# Recognition of a loop and helix site on a bacterial four helix bundle protein

An arginine stands where a short loop turns into a helix on the target, a bacterial four helix bundle protein. Histidines flank it, and a second helix nearby offers a largely nonpolar face.

Target sequence: MNDPIFDHDRLDVYRLSIEYVSAAFEISKTLSGLHRHARDQWLRAAQSIPLNIAEGNGKRSVKDRARFFDIARGSAFECAAIQDVLVVSGGLDIETSRDMKLKLK

Starting minibinder, 92 residues: SPNEVEIDFDKGTLTAIVNGLKVRFKYEDGKFYYFDPETGEWVEVDLEEEFDDDMPLGPYGLFILELFVLLWRDPESRKKFIEFVKNWVKSQ

Predicted complex (target, then binder):
Amino acid sequence: MNDPIFDHDRLDVYRLSIEYVSAAFEISKTLSGLHRHARDQWLRAAQSIPLNIAEGNGKRSVKDRARFFDIARGSAFECAAIQDVLVVSGGLDIETSRDMKLKLK
Amino acid sequence: SPNEVEIDFDKGTLTAIVNGLKVRFKYEDGKFYYFDPETGEWVEVDLEEEFDDDMPLGPYGLFILELFVLLWRDPESRKKFIEFVKNWVKSQ
């Protein structure tokens, strides 16, 4: 009654979330000054995605898994919203933002 | 107390409560301010300096202030800021 091998869909979601975090950290190298705090909140939300996916994957209860996956999804929505304000404020290129949002889907 | 945001467009003031911390900001005569509850004074934000973690705003308050100073002056970006901050604060 364990889950000894990651579900293929869950592994793909986790891998994409790690790729998103990597991209966010790379872009964050250019965010300083008046974008510093948006950067910090963006990275916090981004890191929350794979952490909650991993936590949910470790649960045996369907109810517990769903709760952690809902938190991860909420963090992904937060990331998308922060990207929007970074684009409007000049901290993020709109084409880069669009490409990153595809990873959150 | 619940998370909330209140914005007065005529006065250019924003009040937010995020996880129990109340922050107040205003834009007046081309300048940005935050309210210091210990002194009872509005303190002018120095846009040439990084926002100091010693400011009584917390990480969420510093984030909101940063967006406020970046987005409030332009009417289109102001609309995006208002929509963002209301949704973001509620979700915390």

The arginine is target R36. A binder loop lies against it, while the binder's two helices cover the adjoining surface, from target L34 to Q41 and from E78 to S89.

These binding verdicts rest on predicted structures, so structures and outcomes alike are computed rather than measured. Each variant is made from, and ranked against, the reference: the best design so far, initially the starting minibinder. All mutations are in the binder.

## 1. E66Y

When E66Y is applied, contact with the target is predicted to weaken sharply. In the reference, E66 of the binder's first helix nestles against target L34, H35 and H37 and hydrogen-bonds to the backbone of R36, H37 and A38. The first turn of a helix has unpaired amide groups, which suit a carboxylate. Tyrosine is bulky and neutral, which probably explains why this variant cannot be placed reliably on the target.

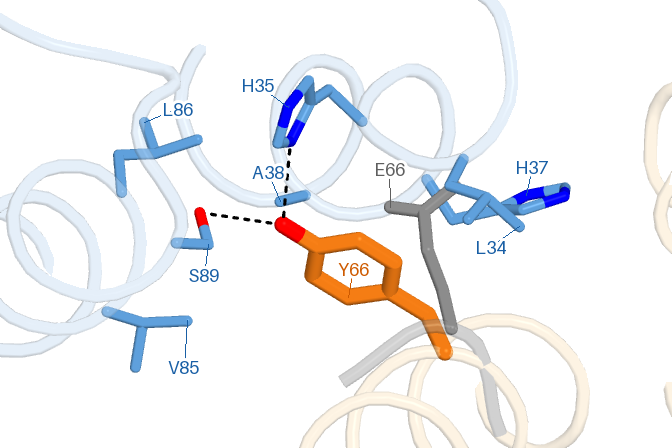
E66Y near target L34, H35, H37 and A38, with the old side chain gray, the new one orange and target residues blue. Throughout, dashed lines are the polar contacts of just the one model drawn; only those that persist from model to model count as bonds in the text.

## 2. E66R

Variant E66R brings a large loss of predicted affinity. No dependable binding geometry emerges. Arginine donates hydrogen bonds where glutamate accepts them, and its positive charge is likely unwelcome at the start of a helix, beside target R36.

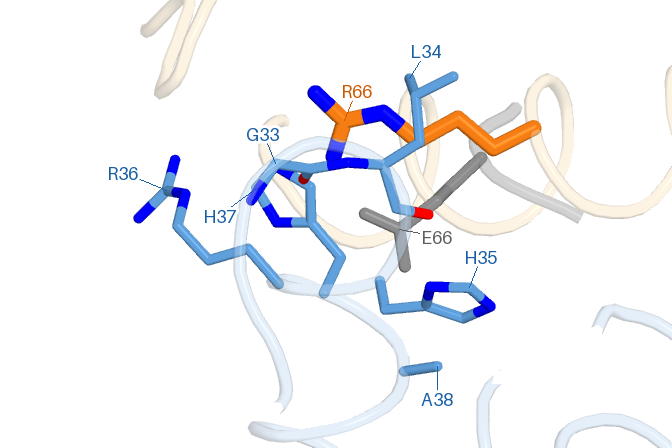
E66R laid onto the earlier design's pose, beside target G33 through A38.

## 3. E66D

Under E66D, the computed affinity moves steeply downward. Aspartate keeps the charge but is one methylene shorter, and the binder's placement becomes uncertain. Charge alone therefore seems insufficient: the carboxylate apparently needs glutamate's reach to meet the target backbone.

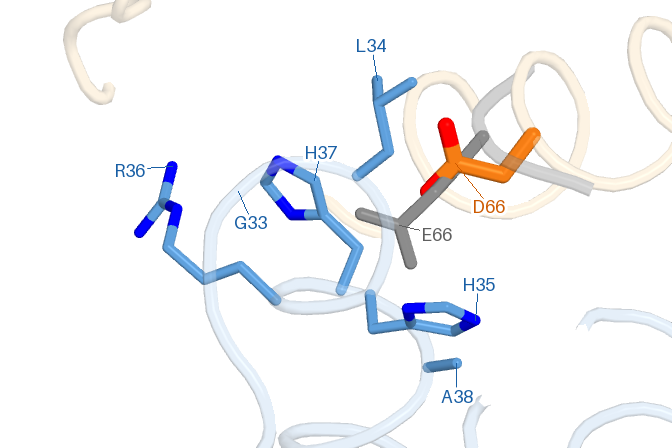
E66D superimposed on the earlier design's pose, with target G33 through A38.

## 4. F51H

Predicted binding after F51H is far worse than that of the reference. F51, in the binder loop, rests against target L34 and H37 and makes a backbone hydrogen bond to R36. Histidine retains a flat ring but is more polar, which may suit this spot poorly. The resulting complex is too uncertain to show what replaces those contacts.

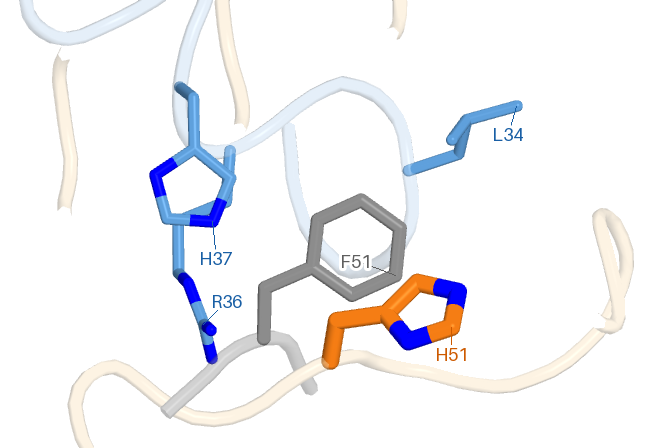
F51H with target L34, R36 and H37.

## 5. E50R

With E50R, the binder is expected to bind much less tightly. Binder loop residue E50 forms a salt bridge with target R36. Reversing its charge presumably turns attraction into repulsion, and the variant has no well-defined bound position.

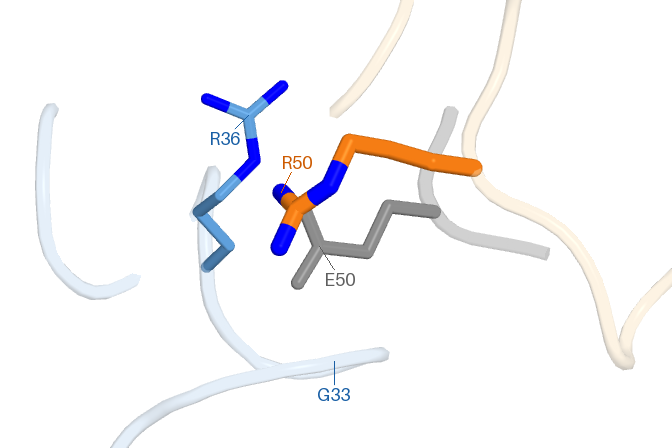
E50R laid onto the earlier design's pose, near target G33 and R36.

## 6. F51I

F51I makes predicted binding stronger. Isoleucine gives up the contact with target L34 but stays against H37, and its backbone hydrogen bonding now extends to H37 as well as R36. Binder E50 also gains a contact with target G33.

A compact, branched side chain may let the loop settle closer to the target. Read alongside F51H, the result suggests that nonpolar character matters more here than a ring. This variant becomes the reference.

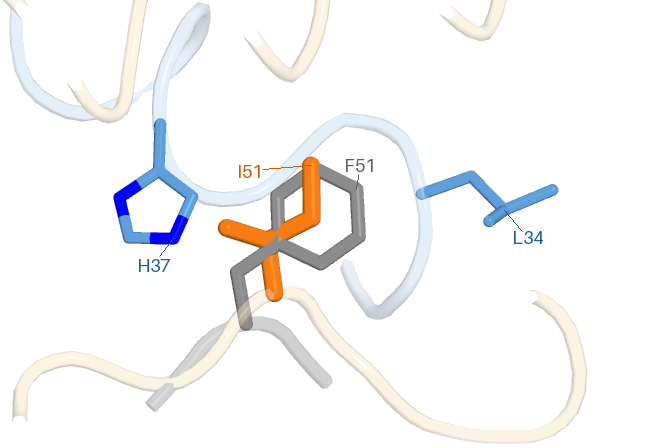
F51I beside target L34 and H37.

## 7. E50Q+F84R

When E50Q+F84R is applied, modelled binding weakens greatly. Glutamine removes the charge that pairs binder E50 with target R36. Arginine puts a charge in the binder's second helix where F84 covers nonpolar target A81, I82 and V85. Either could be costly, but no trustworthy complex results and their effects cannot be separated.

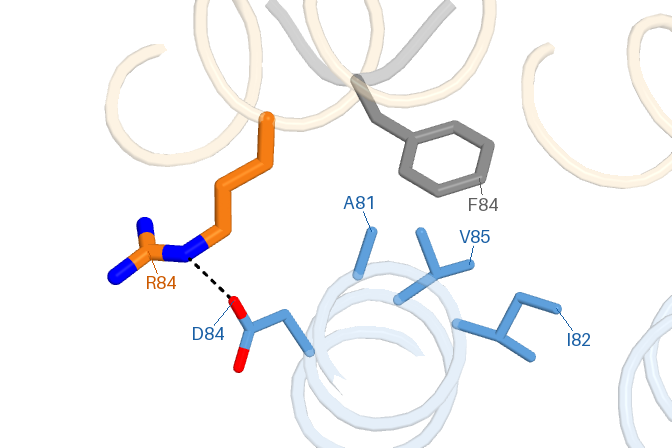
F84R with target A81, I82, D84 and V85.

## 8. L47P

Variant L47P yields a gain in predicted affinity. Binder loop residue L47 has no persistent contact with the target, and proline only grazes target L34. Elsewhere, binder E50 adds packing against target R36, while binder L70 loses its contact with target L34.

These small shifts do not clearly explain the gain. Proline restricts the backbone and may help hold the loop in a suitable shape. The reference now carries L47P+F51I.

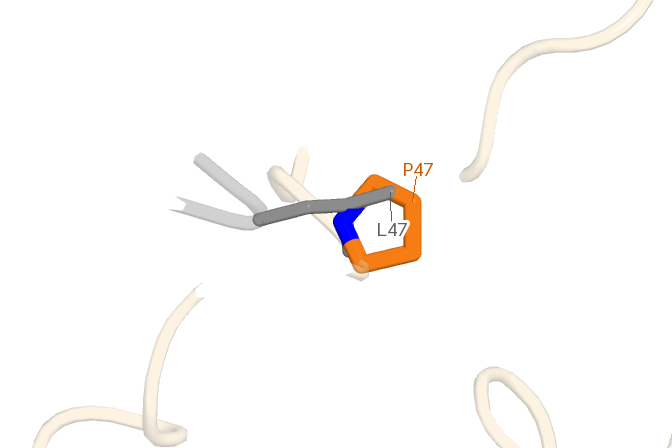
L47P, with no target residue close enough to be drawn.

## 9. S77I

Under S77I, the expected affinity falls a long way. S77, in the binder's second helix, only brushes target V88, yet the isoleucine variant cannot be positioned with confidence. So light a contact hardly accounts for the loss, though a larger, branched side chain might crowd its surroundings.

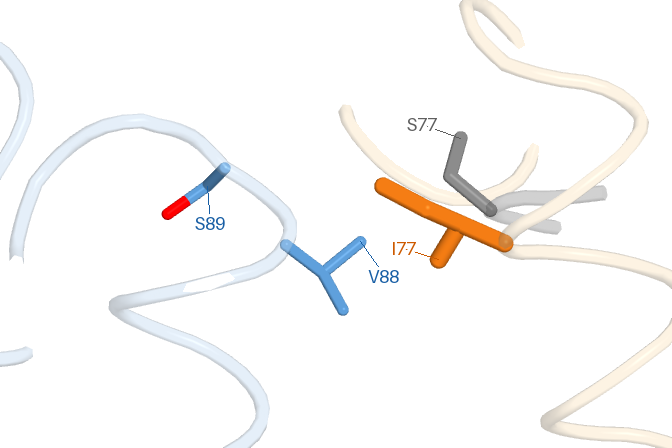
S77I overlaid on the earlier design's pose, near target V88 and S89.

## 10. D53E+E66D

Computed binding after D53E+E66D is far poorer than that of the reference. Both mutations conserve charge while altering reach: one lengthens the loop residue that forms a salt bridge with target R36, and the other shortens the residue that meets the target backbone. The bound arrangement is unresolved. Since E66D is damaging alone in variant 3, little can be concluded about D53E.

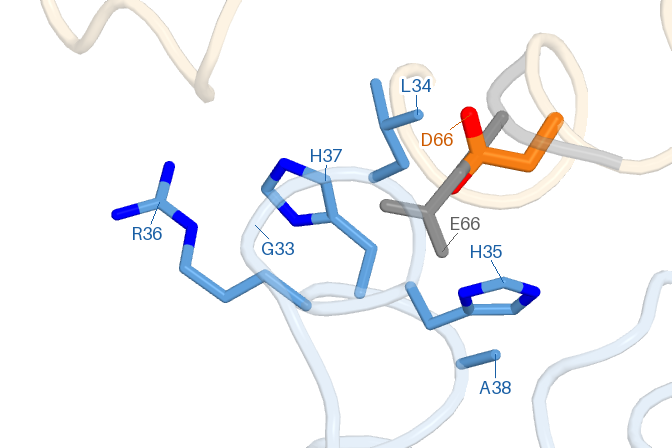
E66D laid onto the earlier design's pose, alongside target G33 through A38.

## 11. E66Y+F84L

With E66Y+F84L, the binder is expected to bind far less tightly. The pair removes both the carboxylate facing target R36 to A38 and the aromatic ring over target A81, I82 and V85, leaving no credible bound geometry. Variant 1 suggests that E66Y could suffice for this loss, so the effect of leucine remains open.

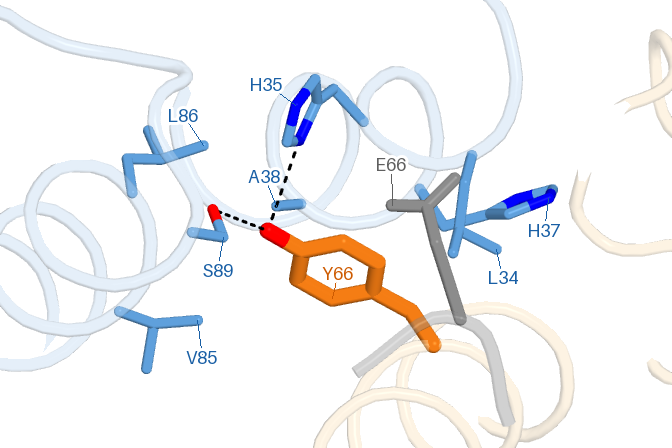
E66Y among target L34, H35, H37, A38, V85 and S89.

## 12. F84I

F84I makes predicted binding much weaker. Isoleucine still meets target A81 and V85, but exchanges contact with target I82 for contact with target D84. Binder L71 also loses touch with target V88.

Being nonpolar is apparently not enough at this position. The broad phenylalanine ring probably covers the patch better, and a beta-branched residue may sit less comfortably in a helix. The same substitution thus has opposite predicted effects at binder positions 51 and 84.

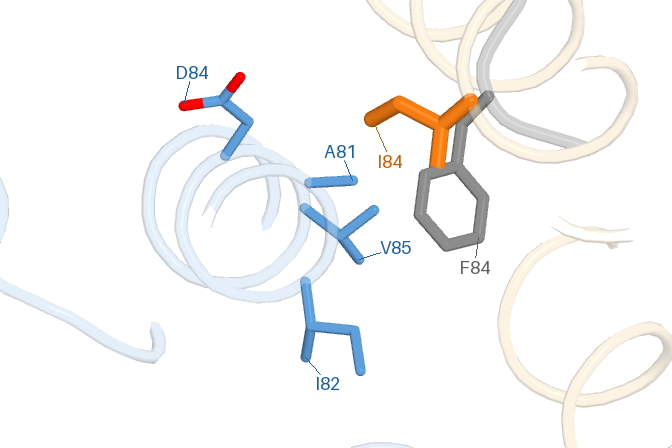
F84I against target A81, I82, D84 and V85.

## 13. D52F

When D52F is applied, the binder's hold on the target is predicted to weaken markedly. Binder loop residue D52 only skims target R36, whereas phenylalanine leans on target H37. Other contacts appear too: binder P47 makes a backbone hydrogen bond to target R36, binder E48 meets target L34, and binder D53 hydrogen-bonds to target H37.

However, binder E50 loses its salt bridge to target R36 and its packing against G33 and R36. The loop seems to rearrange, acquiring contacts worth less than those it surrenders.

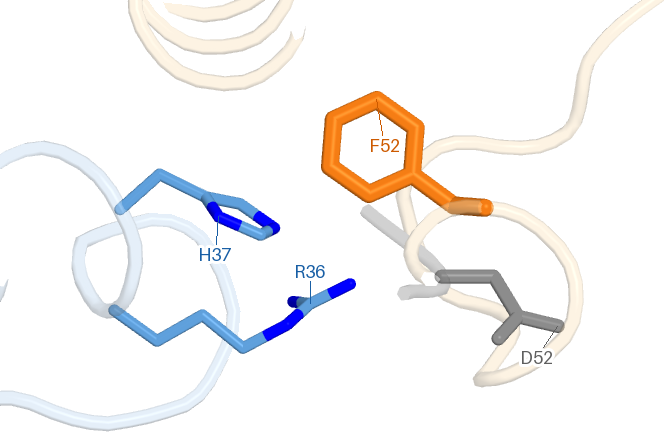
D52F beside target R36 and H37.

## 14. L62H+E66S

Variant L62H+E66S shows a large loss of predicted affinity. Both positions in the binder's first helix still touch target H37, but serine lacks glutamate's hydrogen bonds to the target backbone and its contacts with L34 and H35. Binder L70 regains target L34, while binder F63 loses a contact with target I82 and binder Q92 loses a hydrogen bond to target E78.

The missing backbone bonds are a plausible cause, consistent with the other mutations of E66, although L62H may contribute.

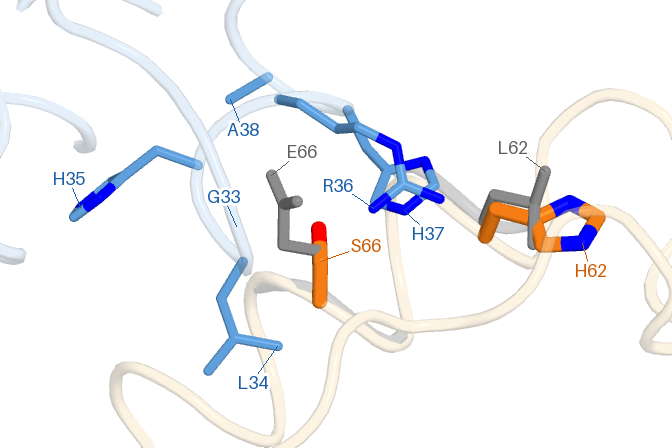
L62H+E66S with target G33 through A38.

## 15. E66Y

Under E66Y, now applied alone to the L47P+F51I reference, the modelled affinity drops steeply. As in variant 1, replacing the carboxylate that bonds to target R36, H37 and A38 leaves the binder without a reliable placement. The revised loop apparently cannot compensate.

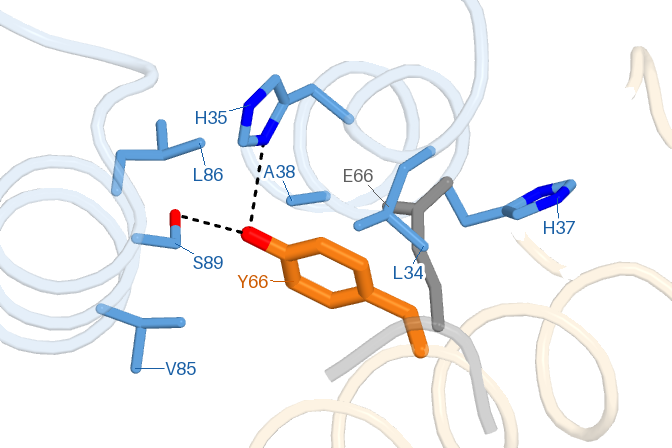
E66Y near target L34, H35, H37, A38, V85 and S89.

## 16. L70M+Q92Y

Predicted binding after L70M+Q92Y is much worse than that of the reference. L70, in the binder's first helix, lies against target S89, and the binder's terminal Q92 hydrogen-bonds to target E78. Methionine is more flexible than leucine, and tyrosine would hold its donor group differently from glutamine. Either might disturb the fit, but the complex is poorly defined and neither mutation is tested alone.

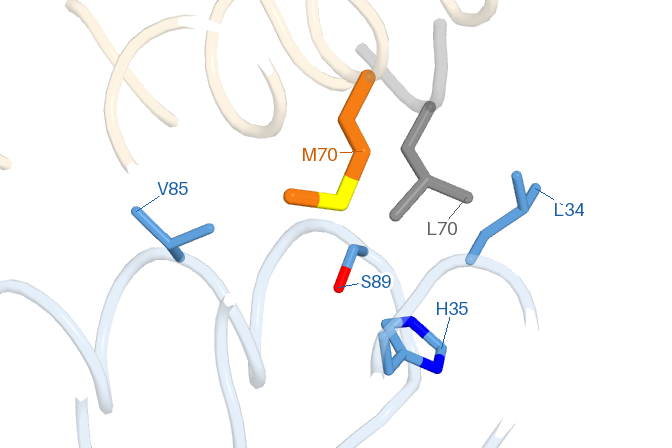
L70M with target L34, H35, V85 and S89.

## 17. F9E+Y60M

With F9E+Y60M, the binder is expected to bind more tightly. Binder loop position 9 makes no lasting target contact as either residue. In the first helix, Y60 rests against target Q41, which methionine scarcely reaches, and binder F63 loses its contact with target I82.

The contacts do not explain the improvement. It may arise within the binder's own fold, and neither mutation can claim it alone. Both join L47P+F51I in the reference.

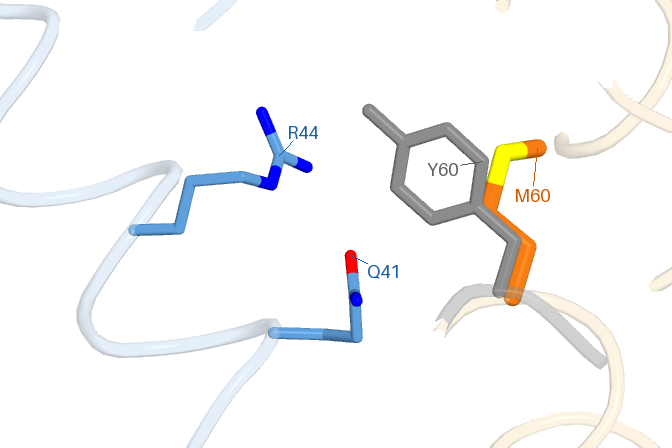
Y60M beside target Q41 and R44.

## 18. E66I

E66I makes computed binding far weaker. An isoleucine side chain could offer nonpolar surface to target L34, but it cannot accept hydrogen bonds from the backbone of R36, H37 and A38. That deficit probably explains why no convincing complex is found.

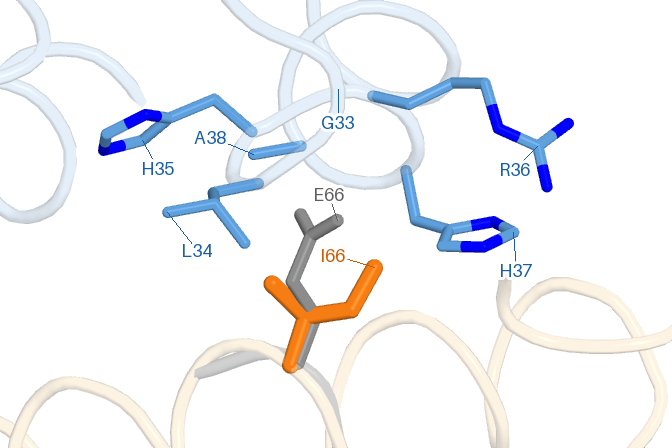
E66I superimposed on the earlier design's pose, with target G33 through A38.

## 19. D53G+F63H

When D53G+F63H is applied, association with the target is predicted to weaken severely. Glycine removes the salt bridge from binder D53 to target R36 and may loosen the loop. Histidine adds polarity where F63, in the binder's first helix, fits against target H37, A38 and Q41. The binding mode is uncertain, and the loss cannot be divided between the mutations.

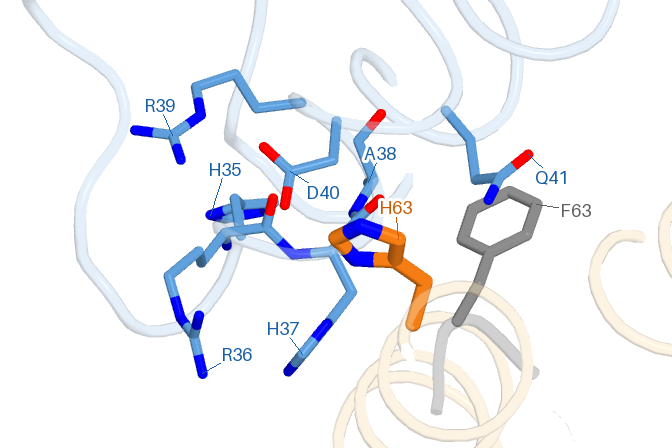
F63H laid onto the earlier design's pose, beside target H35 through Q41.

## The resulting design

The best design overall is variant 17, which carries F9E+L47P+F51I+Y60M. Its predicted binding is far better than that of the starting minibinder, and its interface is modelled with confidence.

Final sequence: SPNEVEIDEDKGTLTAIVNGLKVRFKYEDGKFYYFDPETGEWVEVDPEEEIDDDMPLGPMGLFILELFVLLWRDPESRKKFIEFVKNWVKSQ

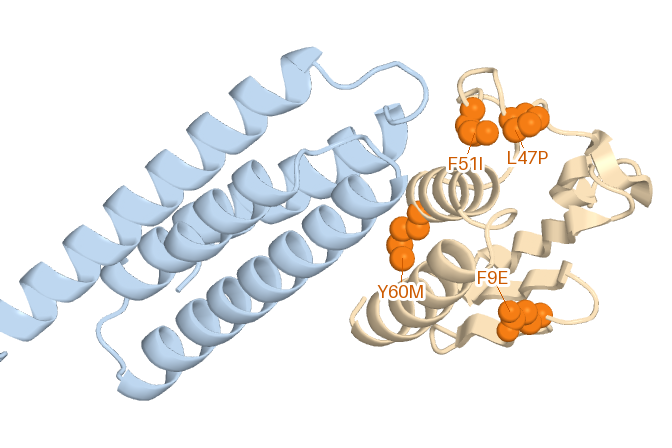
The whole final complex, with the target pale blue, the binder pale orange and the side chains that differ from the start as orange spheres.

## What this target asks of a binder

The predictions most consistently favor glutamate at binder position 66, reaching the backbone of target R36, H37 and A38. Every replacement tried, whether shorter, aromatic, aliphatic or positive, fares far worse.

Around target R36, they favor an acidic binder loop, with salt bridges from E50 and D53, although D53 is never varied alone. The loop does best with a compact nonpolar isoleucine at 51 and proline at 47. Arginine at 50, histidine at 51 and phenylalanine at 52 are disfavored.

On the target's nonpolar patch of A81, I82 and V85, the predictions prefer phenylalanine to isoleucine at binder position 84. Nearby, they prefer a small serine to isoleucine at binder position 77. The best model also keeps binder L62 and F63 against target H37, binder L67, L70, L71 and K80 along target V85 to S89, and hydrogen bonds from binder W88 and Q92 to target E78, though no variant isolates these contributions. F9E+Y60M is favored as a pair, for reasons the interface does not reveal.